# Refining a minibinder against an OsmC family peroxiredoxin

The target is an OsmC family peroxiredoxin from Bacteroidota, or possibly one domain of it: MQSQEFSTRDLKSIKNSSVVHKRHLVLHEKYQKNPATAWITDSAEVNGINLQDPFRTKVSINNEMKVPFRIGVHKAVGGDHDFPNPGDLLCASLASCFESTVRMISNKLGIELFETKVRATAQVDVRGTLMIDKSVPVGFQSMHIDVLIIAKNTNEKLLHKLIEGAKRSCIVYQTIKKGIPITLNADVKIKN

The starting design is a 64-residue minibinder: MKKFTKKEKRLIAAQIVALDVMMSDDIEEAIKKYLESIDNDDDDDDDGGMTDEELKKLVEFLLQ

Co-folded model of the target and the binder:
Amino acid sequence: MQSQEFSTRDLKSIKNSSVVHKRHLVLHEKYQKNPATAWITDSAEVNGINLQDPFRTKVSINNEMKVPFRIGVHKAVGGDHDFPNPGDLLCASLASCFESTVRMISNKLGIELFETKVRATAQVDVRGTLMIDKSVPVGFQSMHIDVLIIAKNTNEKLLHKLIEGAKRSCIVYQTIKKGIPITLNADVKIKN
Amino acid sequence: MKKFTKKEKRLIAAQIVALDVMMSDDIEEAIKKYLESIDNDDDDDDDGGMTDEELKKLVEFLLQ
């Protein structure tokens, strides 16, 4: 028994106190044995209401939830700026996914966090979506993440590596960075 | 400036290498790169006196 040297006994204490390790251990075994069970589908749905007012709607996030999320439109494209707009939702998705990833990795590895703050922003020129200037791209032209991490009993090198690890394993970050295919199926009908 | 104990230095080294392995999956290369980086830096970034095999064992355990 090595009383002065750091050992796997000390790491066992970290692992035993990690809720992420406990939950992921079960999932890792499951997905190793049956990879098909690792496929999930996230979803959101909008059913049109008050079709005469395109500047407000409601979105159902996840079919199992019945709490609608109100969506508005930015003033710069003619909305009232009274609810978060679709671009804000993309930024929120990035910020929350990144912050959650930082905390999950930290919990699993025994990194003792004191404070986290993640802010995501995006830049867009609305002349594109308004068709004022066809040379202007319609979508976001850049996104930026500001990350604050305050942690105990560690150094800055480790915390910068933690951020790099979070970039690598954050689903939303990797989705936006790489770009992915979008398919569309339309069902169009005429009302008589 | 905080001075880390030998035990704290070993934990930090294992955590850094574990993060590199999560990003690259090659534990032997991650250990080699880490040990090369501390040879070029101040003593405060060292591994707390671990052998390569001790560091590997800690990293493998941490990543289970």
């Amino acid at each position: 028994m090595q009383s002065q040297e750091f050992s796997t006994r000390d790491l066992k204490s970290i692992k035993n106190s990690s809720v992420v390790h406990k939950r992921h251990l079960v999932l890792h075994e499951k997905y190793q044995k049956n990879p098909a069970t690792a496929w999930i589908t996230d979803s959101a749905e909008v059913n049109g209401i008050n079709l005469q007012d395109p500047f407000r709607t409601k979105v159902s996030i996840n079919n199992e939830m019945k709490v609608p999320f109100r969506i508005g439109v930015h003033k710069a494209v003619g909305g009232d700026h009274d609810f978060p707009n679709p671009g804000d939702l993309l930024c929120a998705s990035l910020a929350s996914c990144f912050e959650s990833t930082v905390r999950m990795i930290s919990n699993k590895l025994g990194i003792e966090l004191f404070e986290t703050k993640v802010r995501a922003t995006a830049q867009v020129d609305v002349r594109g979506t308004l068709m004022i200037d066809k040379s202007v791209p319609v979508g976001f032209q850049s996104m930026h993440i500001d990350v604050l991490i305050i942690a105990k009993n560690t150094n800055e090198k480790l915390l910068h590596k933690l951020i790099e690890g979070a970039k690598r394993s954050c689903i939303v970050y990797q989705t936006i960075k790489k770009g992915i295919p979008i398919t569309l199926n339309a069902d169009v009908k005429i009302k008589n | 400036m905080k001075k880390f104990t030998k035990k704290e230095k070993r934990l930090i080294a294992a955590q850094i290498v574990a993060l590199d392995v999560m990003m690259s999956d090659d534990i032997e290369e991650a250990i080699k790169k880490y040990l090369e980086s501390i040879d070029n830096d101040d003593d405060d970034d060292d591994d707390g006196g671990m052998t390569d095999e001790e560091l590997k064992k800690l990293v493998e355990f941490l990543l289970q």

The binder's first helix runs across the site, from target F6 and I14 past a hydrophobic patch formed by I105, L109, L158 and L162, which is bordered by the positively charged K157, K161 and R168. The binder's opening loop meets target N153 and T154, while its third helix lies against target T8, L11, K12 and K15.

All structures and binding outcomes here are computer predictions, not measurements. Each step alters the baseline, meaning the best design so far, and is compared with it.

## Step 1: L19I+F61V+L62A

L19I+F61V+L62A is predicted to leave binding about the same, so the baseline stays. Binder I19 reaches target I105, but the smaller side chains at 61 and 62 give up packing, against target K15 and against target L11 and L109, respectively. Gains and losses may cancel, though this step cannot separate them.

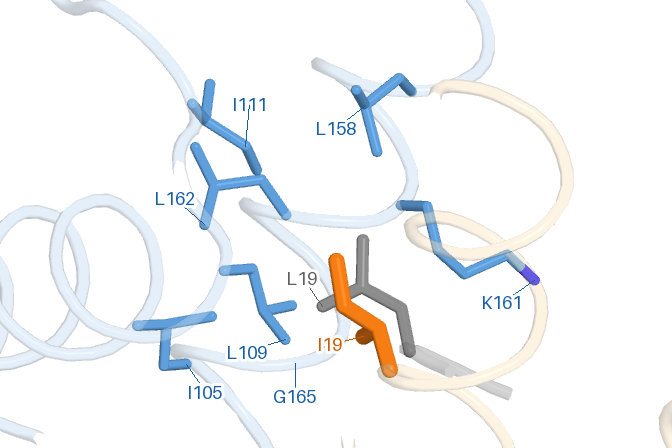
L19I is shown near target I105, L109, K161 and L162, with the old side chain gray, the new one orange and target residues blue. Here and below, any dashes link polar atoms that lie close in one sampled model; the text goes by what most predictions agree on, which may be fewer bonds.

## Step 2: K57L

K57L makes little difference to predicted binding and is not kept. Lysine and leucine at this third-helix position both rest against target T8, which suggests that either side chain's hydrocarbon portion can supply the contact.

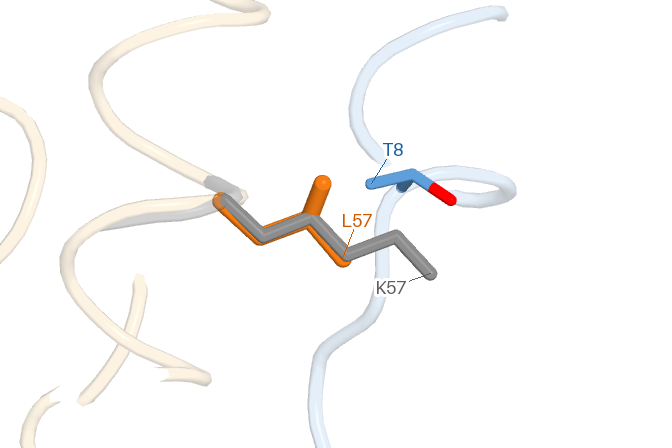
K57L is shown beside target T8.

## Step 3: L19I

L19I alone is predicted to strengthen binding and enters the baseline. Isoleucine keeps leucine's contacts with target L109, K161 and L162 and adds I105, so branching nearer the backbone may fit this patch better. Nearby, binder A18 meets target L109 and binder D25 forms a salt bridge with target R168, although binder L62 loses its backbone hydrogen bond to target K15. The accompanying changes in step 1 apparently masked this benefit.

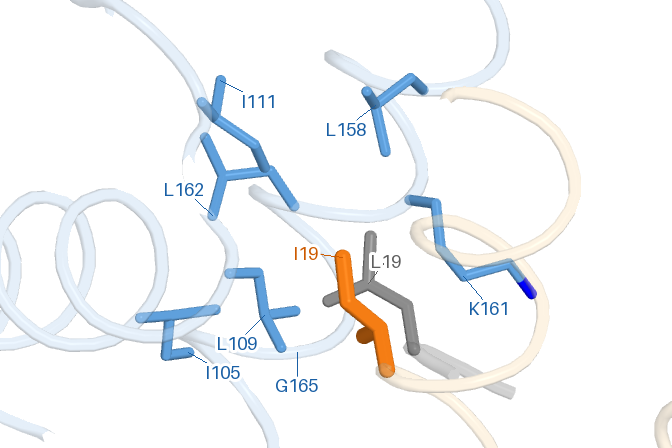
L19I is shown among target I105, L109, K161 and L162.

## Step 4: L63E

L63E is predicted to weaken binding greatly and is discarded. This third-helix leucine only grazes target L109, and glutamate makes no lasting contact, so direct interactions explain little. The cost may be indirect: binder Q15 loses its hydrogen bond to the backbone of target G110, and binder F4 and R10 lose some packing.

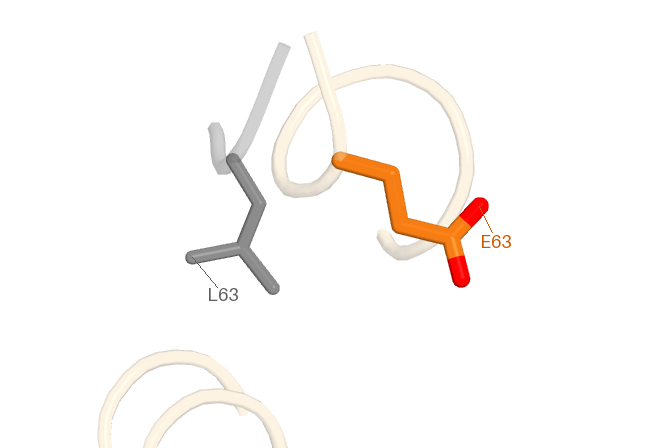
L63E is shown with the old binder laid onto the new pose and no target residue close enough to draw.

## Step 5: M22H+L58I

Predicted binding weakens sharply with M22H+L58I, and neither change is kept. In the first helix, the more polar histidine gives up methionine's contact with target L109, and binder I19 parts from target I105. In the third, I58 retains target F6 and L11 but loses S7 and T8. Either change could be responsible.

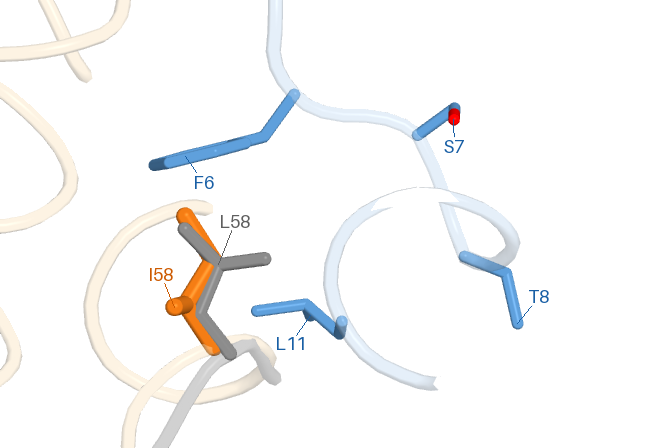
L58I is shown with target F6, S7, T8 and L11.

## Step 6: F61I

With F61I, predicted binding holds roughly steady, and the baseline is unchanged. Phenylalanine spreads over target T8, L11, K12 and K15, whereas isoleucine lies against L11 only, keeping the backbone hydrogen bond to K15. The ring's broad coverage seems to contribute little.

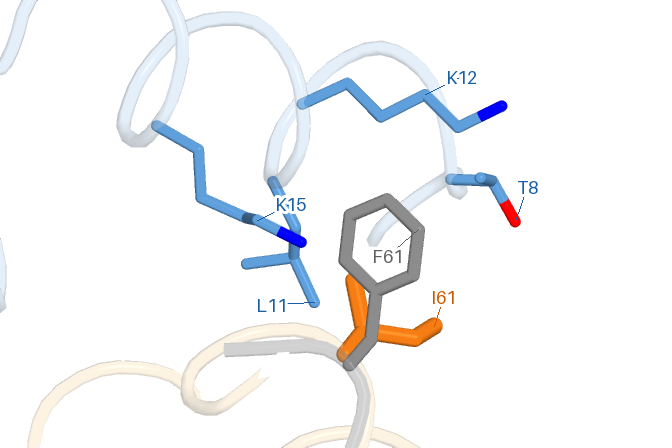
F61I is shown against target T8, L11, K12 and K15.

## Step 7: S24T

S24T has no clear effect on predicted binding and is set aside. The first-helix serine merely brushes target R168, and threonine has no stable partner. The salt bridge from binder D25 to target R168 also disappears, suggesting that it was not the main benefit in step 3.

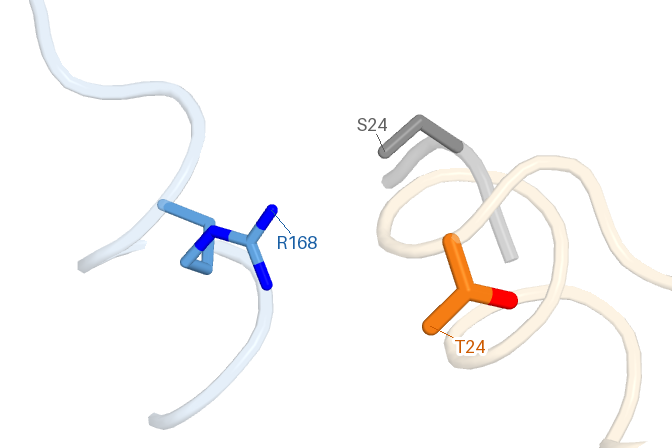
S24T is shown near target R168.

## Step 8: E54H

E54H is predicted to bind about as well as the baseline, which stays. Histidine removes a third-helix negative charge near target E5 and touches target Q4. Any relief of repulsion may be small, or offset as binder R10 loses packing against target E5 and binder D25 loses its salt bridge.

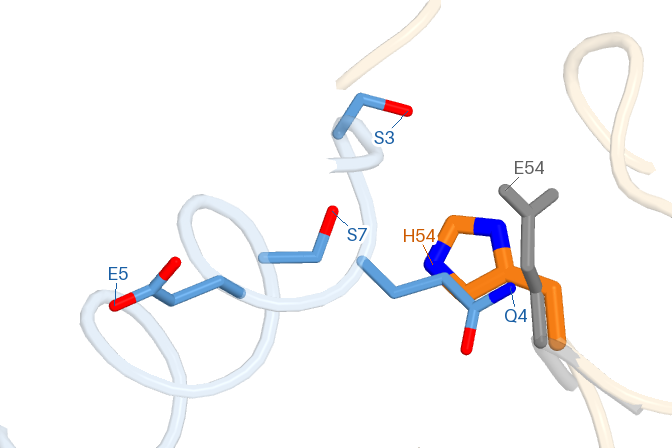
E54H is shown with target S3, Q4, E5 and S7.

## Step 9: F4L+D20E

F4L+D20E is predicted to strengthen binding, and both changes are carried forward. In the opening loop, leucine still touches target N153 and T154, while target N155 now meets binder I12 instead. In the first helix, the longer glutamate preserves the salt bridge to target K161 but approaches the like-charged E164. These contacts offer no clear explanation for the gain, and neither change can be credited alone.

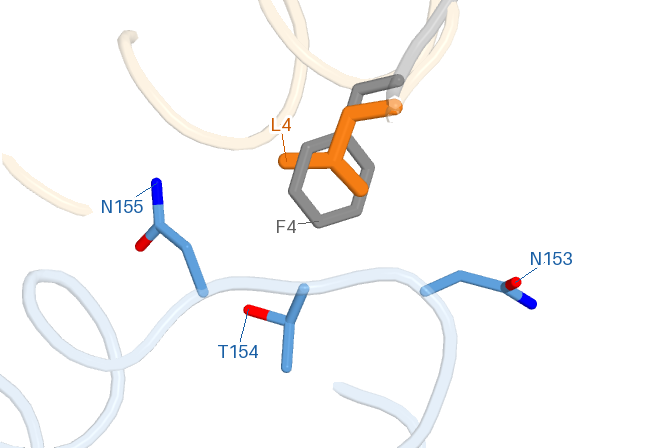
F4L is shown beside target N153, T154 and N155.

## Step 10: E20Y+L58Q

A large predicted weakening of binding follows E20Y+L58Q, so the pair is dropped. Tyrosine lies against target K161 and hydrogen-bonds to it, but cannot form glutamate's salt bridge. Glutamine puts a polar amide beside the hydrophobic target residues F6 and L11. Both are plausible costs, and binder I19 again loses touch with target I105.

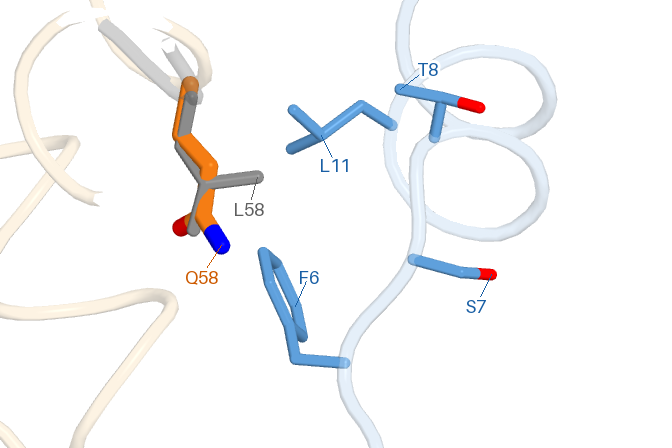
L58Q is shown with target F6, S7, T8 and L11.

## Step 11: I12L+I19A

I12L+I19A is predicted to weaken binding severely and is rejected. Of the target residues that I19 touches, alanine reaches only K161, abandoning I105, L109 and L162. Earlier in the same helix, L12 keeps isoleucine's partners, target T154, N155 and L158. Lost hydrophobic packing at 19 is the more visible explanation, but leucine's different shape at 12 may also matter.

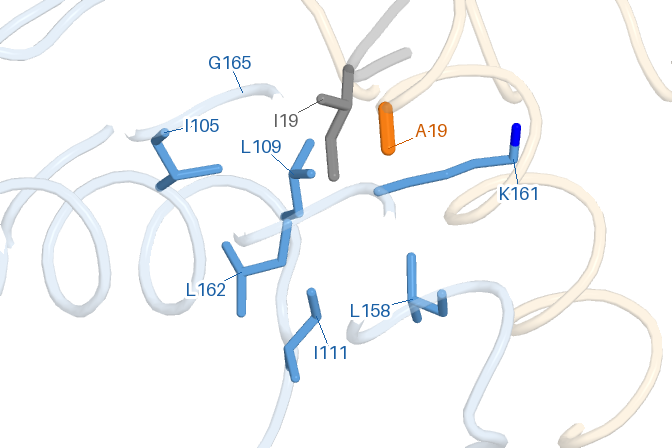
I19A is shown among target I105, L109, K161 and L162.

## Step 12: L58I+F61G

L58I+F61G leaves predicted binding essentially level and is not adopted. Binder I58 touches only target F6, and glycine at 61 retains just the backbone hydrogen bond to target K15. Much of this third-helix packing therefore appears dispensable. The tolerance of L58I also points toward M22H as the trouble in step 5, although the baselines differ.

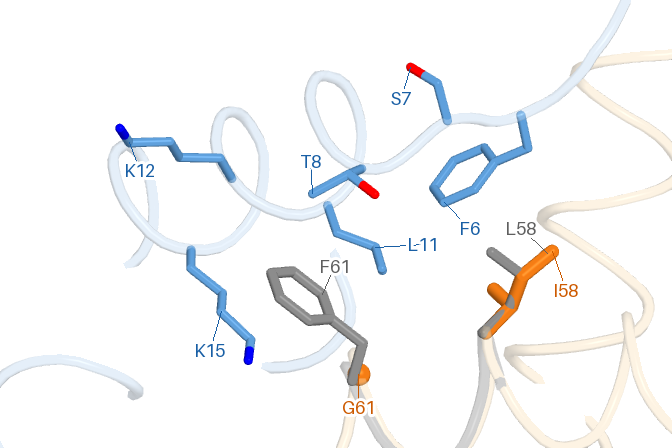
F61G and L58I are shown with target F6, T8, L11 and K15.

## Step 13: I19V+I38D

Binding is predicted to weaken with I19V+I38D, and the baseline stands. Valine branches like isoleucine but is a carbon smaller and, like alanine, contacts only target K161. Reach thus seems to matter as well as branching. In the second helix, aspartate loses I38's marginal contact with target K157 and may share the blame.

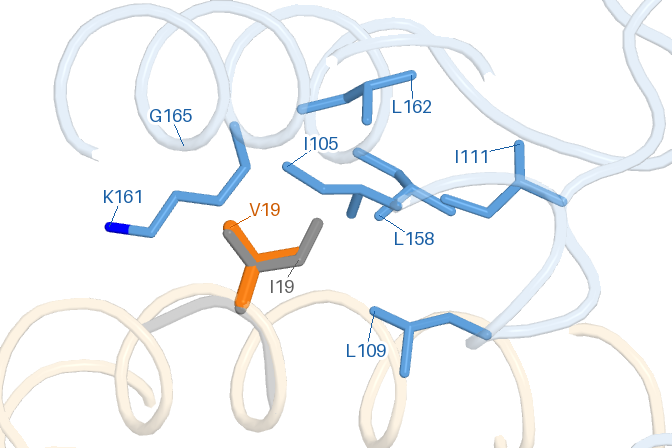
I19V is shown among target I105, L109, K161 and L162.

## Step 14: K6R+K7I+M23E

K6R+K7I+M23E is predicted to weaken binding and is not retained. The first helix loses its salt bridges from K6 to target E5 and from K7 to target D10, even though arginine preserves the charge at 6. Farther along, E23 pairs with target R168 but gives up methionine's packing against target E164 and G165. The new charge pair apparently fails to repay the combined losses.

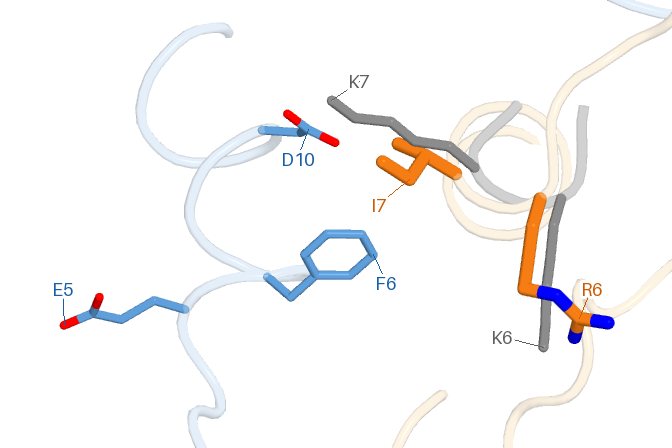
K7I and K6R are shown near target E5, F6 and D10.

## Step 15: K2R+I12T+L35N

K2R+I12T+L35N strengthens predicted binding and becomes the baseline. In the opening loop, arginine turns a glancing contact with target N153 into a hydrogen bond. Threonine at 12, which offers both a hydroxyl and a methyl group, hydrogen-bonds to target T154 while staying against L158. Binder Q15 also gains contact with target I111. Position 35, in the second helix, has no persistent target contact before or after. The new hydrogen bonds are a plausible cause, but no change is tested separately.

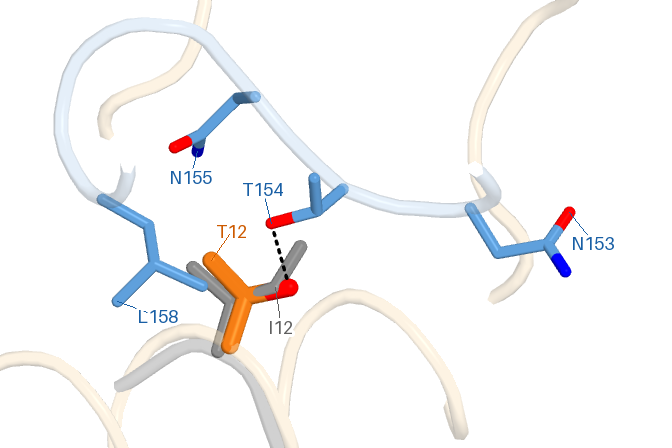
I12T is shown with target N153, T154, N155 and L158.

## Step 16: T12L+F61V

T12L+F61V is predicted to weaken binding substantially and is discarded. Leucine fits against target T154, N155 and L158 but lacks threonine's hydrogen bond, and binder L4, E8 and Q15 lose contacts. Valine at 61 still touches target T8 and L11. Because smaller residues at 61 were tolerated earlier, T12L is the likelier cause.

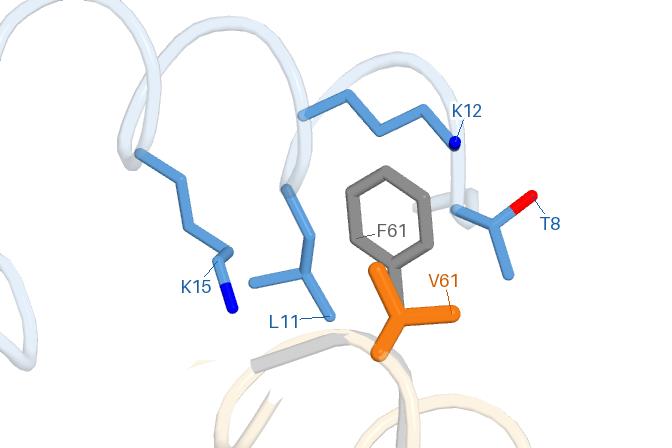
F61V is shown against target T8, L11, K12 and K15.

## Step 17: L4T+D44N

Predicted binding weakens with L4T+D44N, so the baseline is kept. The shorter threonine loses leucine's packing against target N153 and T154, and the hydrogen bond from binder T12 to target T154 goes too. Binder loop position 44 does not steadily engage the target in either form, which makes L4T the more probable cause.

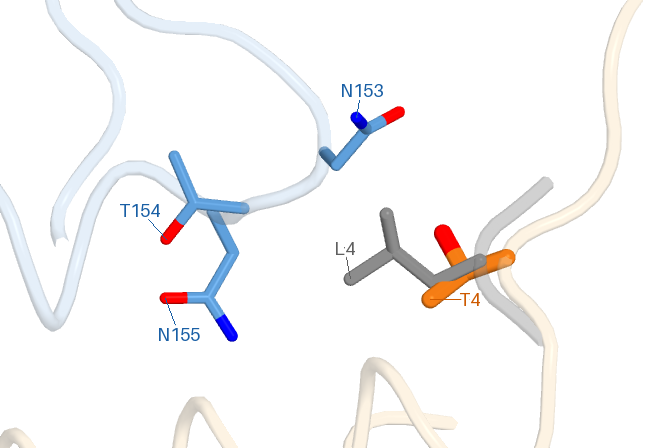
L4T is shown beside target N153, T154 and N155.

## The final design

The best design comes from step 15 and carries K2R+F4L+I12T+L19I+D20E+L35N. It is predicted to bind far more strongly than the start, with a confidently modelled interface.

Its sequence is: MRKLTKKEKRLTAAQIVAIEVMMSDDIEEAIKKYNESIDNDDDDDDDGGMTDEELKKLVEFLLQ

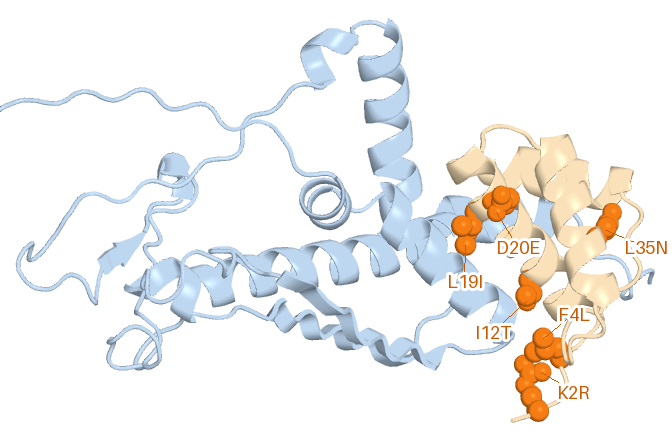
The final complex is shown with the target pale blue, the binder pale orange and the side chains that differ from the start as orange spheres.

## What this target wants from a binder

The predictions favor a first helix that covers the target's hydrophobic patch. Isoleucine at binder position 19 has the clearest support, since it helps on its own and reaches target I105, L109 and L162. Binder I16, A18 and M23 extend the packing, while Q15 hydrogen-bonds to the target backbone.

Around this center, the evidence comes from combined changes. It favors leucine at binder position 4 with hydrogen-bonding arginine at 2 and threonine at 12, all facing target N153 and T154. It also favors complementary charges: binder K7 opposite target D10, and binder E20 opposite target K161.

The third helix is more permissive at 54, 57 and 61, but glutamate at 63 is strongly disfavored. With less certainty, the predictions also argue against shrinking residue 19, placing leucine at 12, removing the salt bridges to target E5, D10 and K161, or putting polar side chains at 4, 22 or 58.